Reading a minibinder interface against a Microbulbifer Tox-PL protein

A tryptophan on one of the target's helices is the landmark of this site, sharing the surface with two phenylalanines and several charged side chains. The target is a Tox-PL domain-containing protein from Microbulbifer, possibly just one domain of it, and the binder is a 67-residue helical miniprotein.

Target sequence: MSTYLVRAEWAIDHVKNTVRIKAGNRAEGINRRQDERVGTNDWITRGRKFARQQFAQRNLQPGLGEADIRAQVAAFSKCGNCTEQSALAFEYLRGRGERGLAWMGLPDQDHMFVVMGLHTQPRDNAFFSIGGGTPQGWGPNAVVCDPWYHEWFLVRDDWNRKIRHILNESGGALLPDGTWCKIQCRAYV

Starting binder: MDEELRREFDEILENVRSGLPAREAMEEFDEFLEEFRRRSARMKNPELIDEFFELMFQFRRELREAQ

Predicted starting complex, target first:
Amino acid sequence: MSTYLVRAEWAIDHVKNTVRIKAGNRAEGINRRQDERVGTNDWITRGRKFARQQFAQRNLQPGLGEADIRAQVAAFSKCGNCTEQSALAFEYLRGRGERGLAWMGLPDQDHMFVVMGLHTQPRDNAFFSIGGGTPQGWGPNAVVCDPWYHEWFLVRDDWNRKIRHILNESGGALLPDGTWCKIQCRAYV
Amino acid sequence: MDEELRREFDEILENVRSGLPAREAMEEFDEFLEEFRRRSARMKNPELIDEFFELMFQFRRELREAQ
């Protein structure tokens, strides 16, 4: 049994039950009492603006510094979408000493998640094809940790099925088999 | 931010500077943030959120320096 699956579950539990983050693109963040002038999406938008300002002021490292700032902002505002939730999961695992850990993005599908159990750093920019198998170089123990979808899975067993499901549900167009998708390693430790 | 919230924040910073342990300081700040969020939900001006994040980072900096 993969201990990466257990730790991925711990990270998701941290995001959902310790931080208790509200997503702005789900019912808990869209619905608003009539007397509320400031809602979940206002917090997310302003938090992202603040994070950009911190990068400019502090010359932070784009990858690891970005994950750190976005996780801090989200932990205090308790509001965040896939970017913030994956940053929280990434920083939780990093803080526990996890290595072989990447903060991954699908920029054309506006989605982000964490990958664990990597033996080497993934390419900063790579591609995979829908139905074409697992990304090259991730190794046999790679685990996806996706707090926004509430999913964690062993890549070698479930990548084709689960990534197609994630991509279709993140609001992108249906992607037929053979479609090439960009994938980015935004941070790695 | 109103004067009452400013006083509460300033008290938290004074406690941090006086050696309040990190765990307890975080608890006080979390309570302050919950109150700030509650009041801001009724305010006209979402720009108060920008002030919130400035206070958050000032608090984190002060806590780090006091440790």

All structures and binding effects described here came from prediction, and none was measured. In the starting model, the binder's second and third helices lay across the target's Trp43, Arg46, Phe50 and Phe76. A script chose the edits, applying each step to the running best, against which it was then judged.

Step 1. E47R was predicted to impair binding. The binder's Glu47, early in helix 3, had only grazed the target's Arg46, and arginine made no lasting contact. Binder Phe36 also lost target Trp43, and binder Ala41 and Ile49 lost their contacts with target Arg37 and Val38. A positive charge so near the target's arginine may have been unwelcome. The starting design remained the running best.

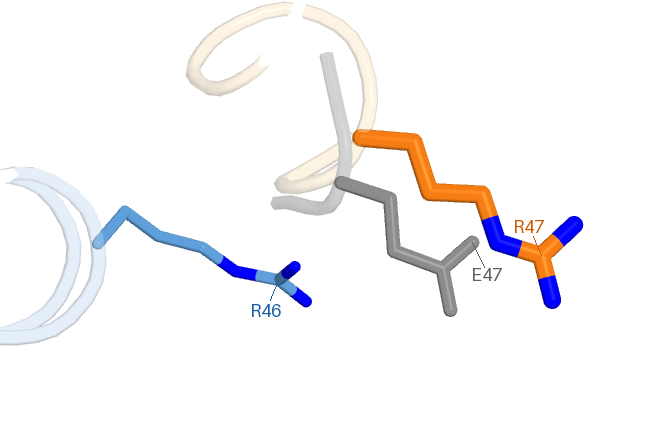
E47R beside target Arg46, with the old side chain in gray, the new one in orange and target residues in blue. Dashes in these pictures mark polar contacts in a single prediction; only those that persist from model to model count as bonds in the text.

Step 2. I49Q+F53Y was expected to give a much weaker binder and was dropped. Both positions are in helix 3, where Ile49 had rested against the target's Val38, Asp42, Trp43 and Arg46, and Phe53 against its Trp43, Arg46, Gly47, Phe50, Val73 and Ser77. The variant could not be placed reliably on the target. Burying an amide and a hydroxyl in this snug patch was plausibly costly, though their effects could not be separated.

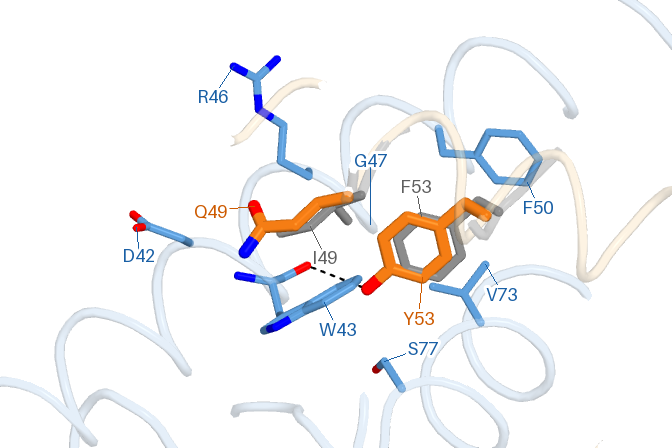
I49Q+F53Y among target Asp42, Trp43, Arg46, Gly47, Phe50, Val73 and Ser77.

Step 3. With P46G+E54R, the design was expected to be a weaker binder. Pro46 had lightly touched the target's Val38 and Arg46, and glycine only brushed Arg46. Further along helix 3, Glu54 had leaned on target Phe50, which arginine hardly reached. Binder Phe36 and Arg37 also came off target Trp43. Either a floppier helix start or poorer packing could have been responsible, and neither edit was kept.

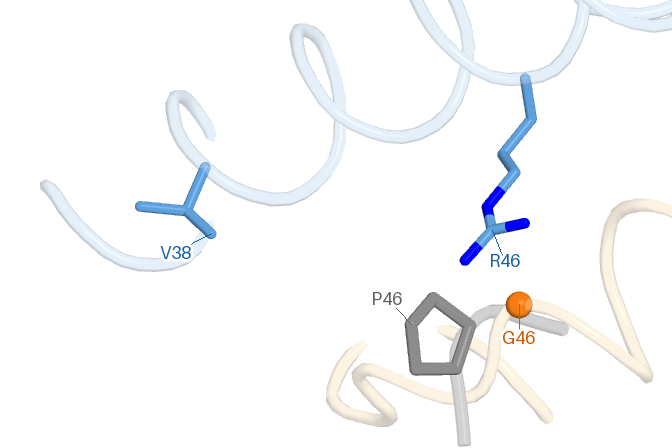
P46G with target Val38 and Arg46.

Step 4. F36I+S40H, both in helix 2, was predicted to impair binding. Isoleucine kept Phe36's contact with the target's Trp43. Ser40 had skimmed target Val38 and Trp43, whereas histidine settled against Gly39 and Asp42 instead. Binder Ala41 lost its backbone hydrogen bond to target Arg37, and binder Ile49 left target Val38. The larger histidine may have nudged this end of the binder aside, but it was not tested alone. The pair was discarded.

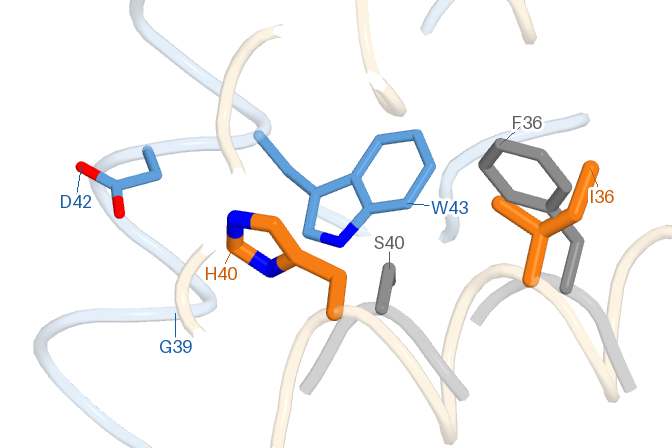
F36I+S40H near target Gly39, Asp42 and Trp43.

Step 5. L33G+R60Q was predicted to improve binding and became the running best. Leu33 in helix 2 and Arg60 in helix 3 had both touched the target's Phe76. Glycine gave up that contact, while glutamine kept it and added a hydrogen bond to target Gln72. Binder Pro46 also closed on target Arg46, although contacts with the target's Arg37, Val38 and Arg58 disappeared. Amides pair well with each other, so Gln60 is an appealing explanation, but Gly33 may have contributed too.

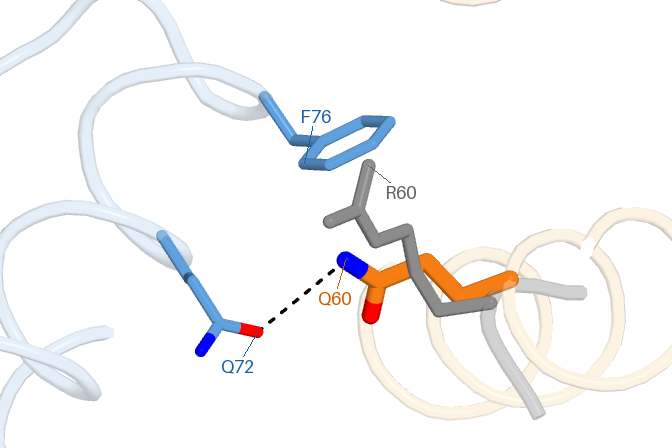
R60Q with target Gln72 and Phe76.

Step 6. D50F was expected to make a far weaker binder. The binder's Asp50, in helix 3, had formed a salt bridge with the target's Arg46, and with phenylalanine there the model found no dependable binding position. Losing the charge pair, adding a bulky ring, or both could account for that. Asp50 stayed.

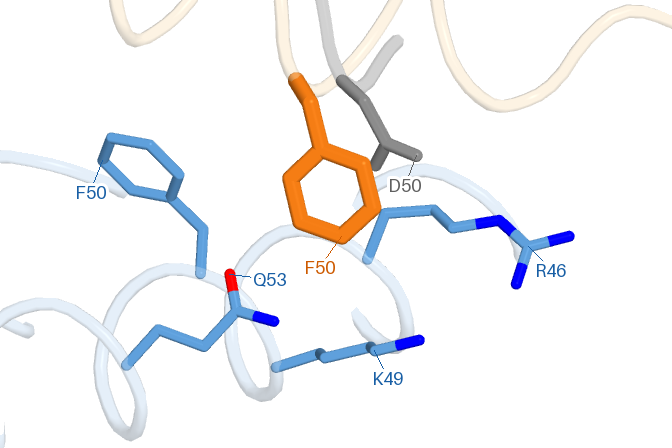
D50F with target Arg46, Lys49, Phe50 and Gln53.

Step 7. S40V was expected to produce a stronger binder, and it joined the running best. Where serine had only brushed the target's Trp43, valine nestled against both Trp43 and Val38. Binder Ala41 made backbone hydrogen bonds to target Arg37 and Val38, and binder Ile49 regained Val38. A small hydrophobic side chain probably filled a gap beside the tryptophan and helped seat the end of helix 2.

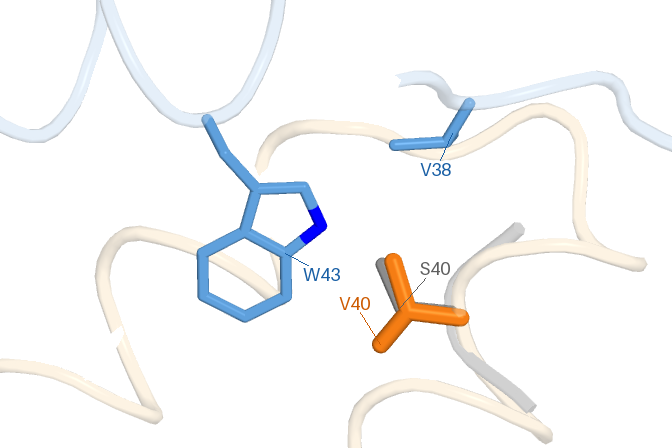
S40V next to target Val38 and Trp43.

Step 8. E34D+D50W was predicted to impair binding severely and was rejected. Glu34 in helix 2 had scarcely reached the target's Lys78, and the shorter aspartate made no stable contact. Trp50 traded the salt bridge with target Arg46 for packing against the target's Lys49, Phe50 and Gln53. Binder Glu47 took over pairing with Arg46, yet neither that nor the new packing rescued the design. Given step 6, the loss of Asp50 was the likelier cause.

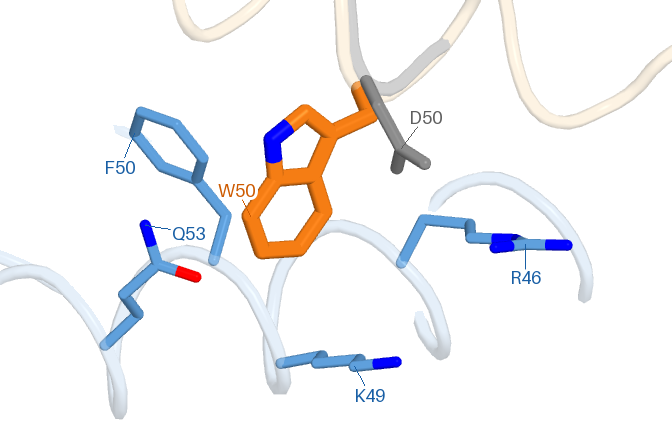
D50W against target Arg46, Lys49, Phe50 and Gln53.

Step 9. F36Y+F52Y left predicted binding about the same, so the running best did not change. Phe36, by now only glancing off the target's Trp43, lost touch with it as a tyrosine. In helix 3, Tyr52 preserved Phe52's packing on target Trp43 and Phe76 and added a hydrogen bond to the Phe76 backbone. A hydroxyl seemed to be tolerated there, though a gain at one position could have masked a loss at the other.

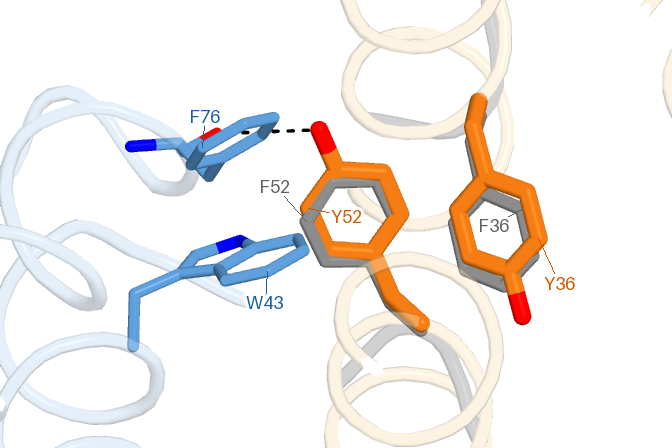
F36Y+F52Y with target Trp43 and Phe76.

Step 10. D50A was predicted to impair binding sharply and was not kept. Alanine lost the salt bridge to the target's Arg46 and made no persistent contact in its place, while binder Ala41 lost its hydrogen bond to target Val38. Since a small, helix-friendly residue also fared badly, bulk alone could not explain the earlier results at this position. The missing carboxylate was the simplest common explanation.

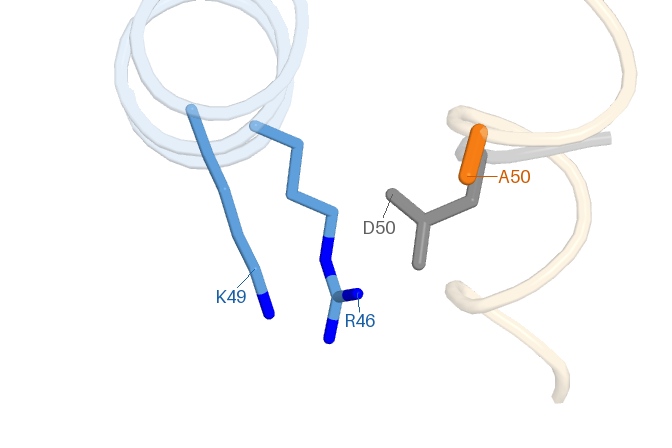
D50A near target Arg46 and Lys49.

Step 11. For R37L+D50Y, the expectation was a much weaker binder. The binder's Arg37, in helix 2, had lain against target Trp43 and donated a hydrogen bond to the backbone of target Phe76, which a leucine side chain cannot do. Tyrosine removed the charge that had paired with target Arg46. No trustworthy complex emerged, and both edits were dropped. Losing Asp50 could have sufficed, so this said little about Leu37.

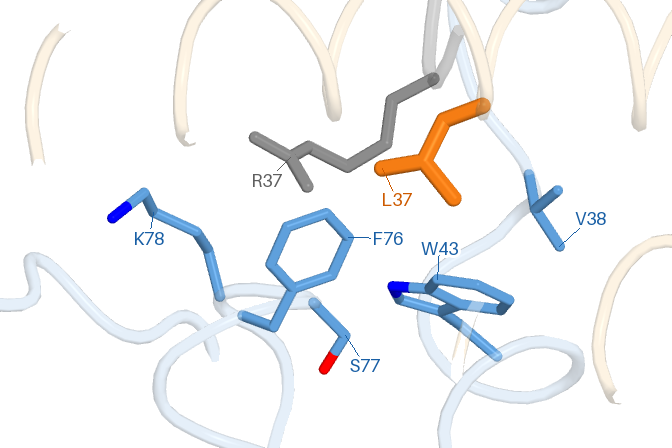
R37L with target Val38, Trp43, Phe76, Ser77 and Lys78.

Step 12. R42E made no clear difference to predicted binding and was not adopted. The binder's Arg42, at the end of helix 2, had only fleeting contact with the target's Asp35 and Arg37, and glutamate had no steady partner. Binder Val40 and Ala41 lost their contacts with target Arg37 and Val38, while binder Pro46 gained target Asp42. Tolerance of a charge reversal suggested a peripheral position.

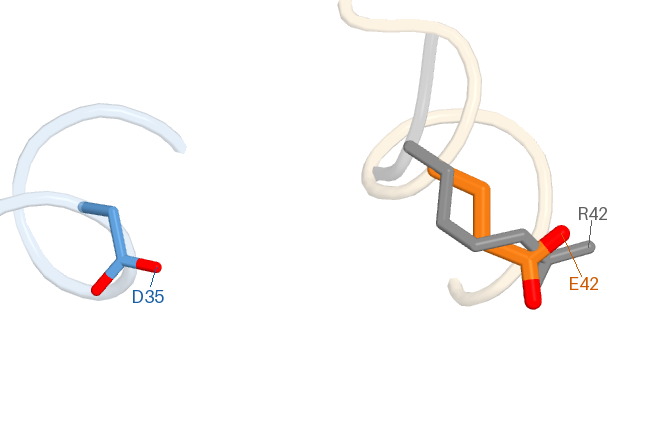
R42E near target Asp35.

Step 13. I49N was expected to yield a far weaker binder, and Ile49 was retained. Isoleucine had spanned the target's Val38, Asp42, Trp43 and Arg46, but asparagine reached only Trp43 and Arg46. Neighboring binder residues Val40 and Ala41 also lost their hold on the target. This single edit suggested that position 49 needs hydrophobic bulk, since a polar amide is costly to bury beside a tryptophan ring.

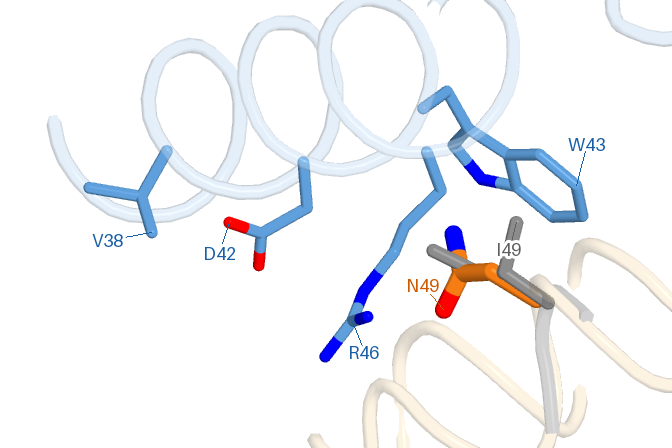
I49N with target Val38, Asp42, Trp43 and Arg46.

Step 14. R37K+F57L was predicted to improve binding, and both edits were carried forward. Lysine stayed against the target's Trp43, where a long cationic side chain suits the aromatic ring, and its hydrogen bond went to the backbone of target Ser77 rather than Phe76. In helix 3, Phe57 had touched target Gln54, and leucine reached target Phe50 as well. Binder Phe36 firmed up on Trp43, although Val40 and Ala41 let go of target Arg37 and Val38. Either edit, or both, may have improved the fit.

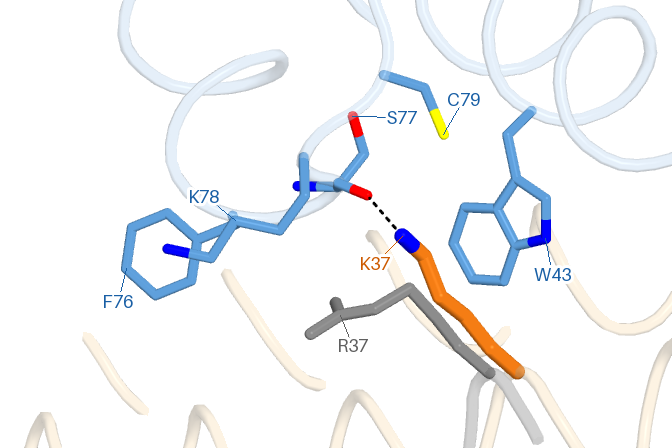
R37K with target Trp43, Phe76, Ser77, Lys78 and Cys79.

Step 15. P46E was expected to bind about as well as the running best, which stayed in place. Proline had rested on the target's Asp42. Glutamate touched target Val38 and formed a salt bridge with target Arg46, but it also sat close to the negative Asp42, while binder Lys44 approached the positive target Arg37. The attraction and the repulsions may have roughly cancelled.

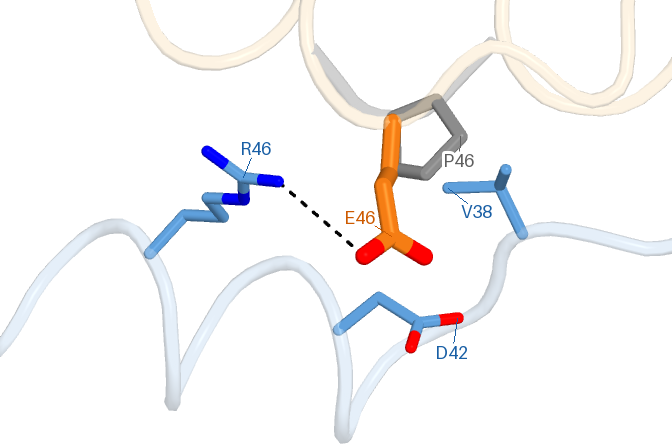
P46E among target Val38, Asp42 and Arg46.

Step 16. V40Y+F52I was predicted to impair binding greatly and was set aside. Val40 had been only lightly touching the target's Trp43, whereas tyrosine packed against it and hydrogen bonded to target Asp42. Ile52 still met target Trp43 and Phe76, as Phe52 had. Elsewhere, binder Met26 lost target Phe76 and binder Met56 lost target Phe50, while other contacts formed. The contacts did not readily explain so large a drop; crowding at 40 or the missing ring at 52 were both possible.

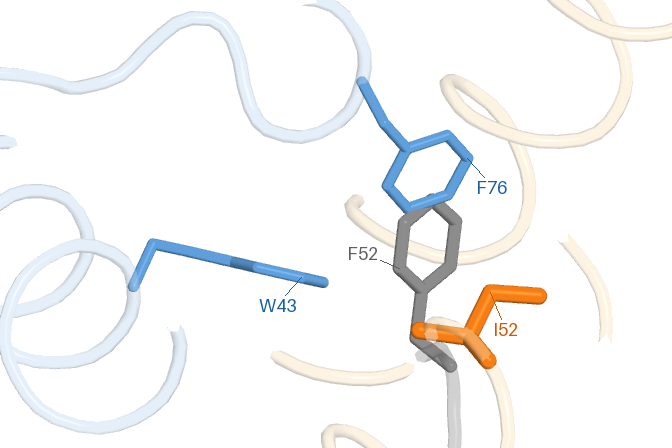
F52I with target Trp43 and Phe76.

Step 17. I49T+Q60R was expected to be a much weaker binder and was rejected. Threonine kept the target's Trp43 and Arg46 but lost Ile49's contact with Asp42, and binder Phe36, Pro46 and Met56 lost packing too. Arg60, like Gln60, hydrogen bonded to target Gln72 and touched target Phe76, so that bond was not unique to glutamine. The resemblance to I49N pointed toward the smaller, more polar Thr49, without clearing Arg60.

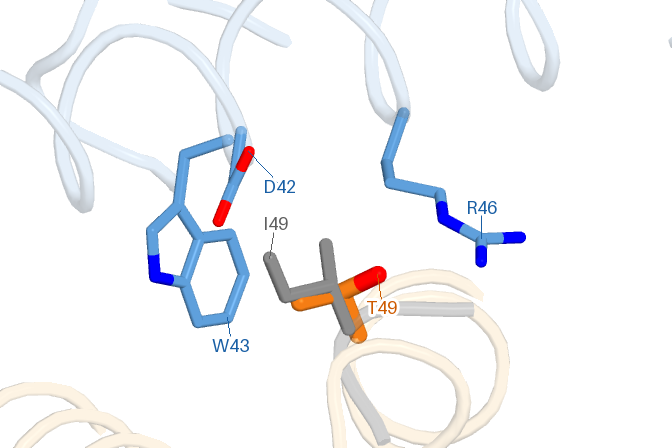
I49T with target Asp42, Trp43 and Arg46.

The overall best was the design from step 14, carrying L33G+R37K+S40V+F57L+R60Q. It was expected to be a far stronger binder than the start, and its interface was modelled with confidence.

Final binder: MDEELRREFDEILENVRSGLPAREAMEEFDEFGEEFKRRVARMKNPELIDEFFELMLQFQRELREAQ

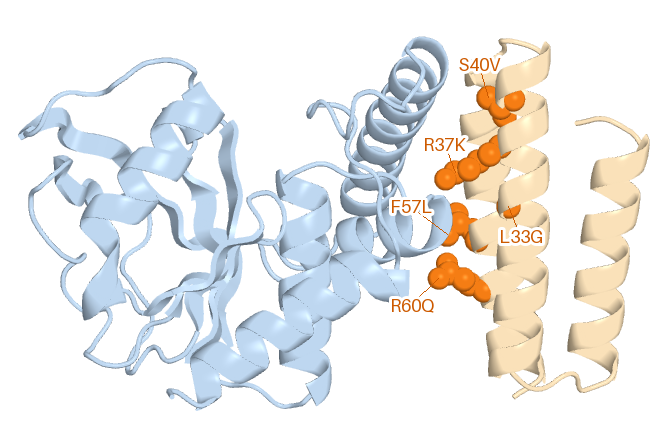
The whole final complex, with the target in pale blue, the binder in pale orange and side chains that differ from the start as orange spheres.

The predictions favored a hydrophobic face covering the target's Trp43, Phe50 and Phe76, anchored by a charge pair. The clearest preferences were for binder Asp50 opposite target Arg46 and binder Ile49 against target Trp43. Binder Phe52 bridged Trp43 and Phe76, and Phe53 lay between Trp43, Phe50 and Val73, although neither was edited alone. The binder's Met26, Phe29, Met56 and Phe59 completed the cover over Phe76.

Around that core, the models favored a small hydrophobic residue, valine, at binder position 40. Lys37 by the target's Trp43 and Ser77, Leu57 by its Phe50 and Gln60 by its Gln72 all belonged to the best design, but each arrived with a second edit. Binder positions 42 and 46 accepted glutamate with little predicted effect.

The predictions argued against removing the acid at binder position 50, putting a polar residue at 49, or placing arginine at 47 beside the target's Arg46. Large rings at 40 also deserve caution, though they were tried only in pairs. Extra hydrogen bonds or salt bridges at the rim brought no predicted gain by themselves when they came with nearby like charges or a disturbed core.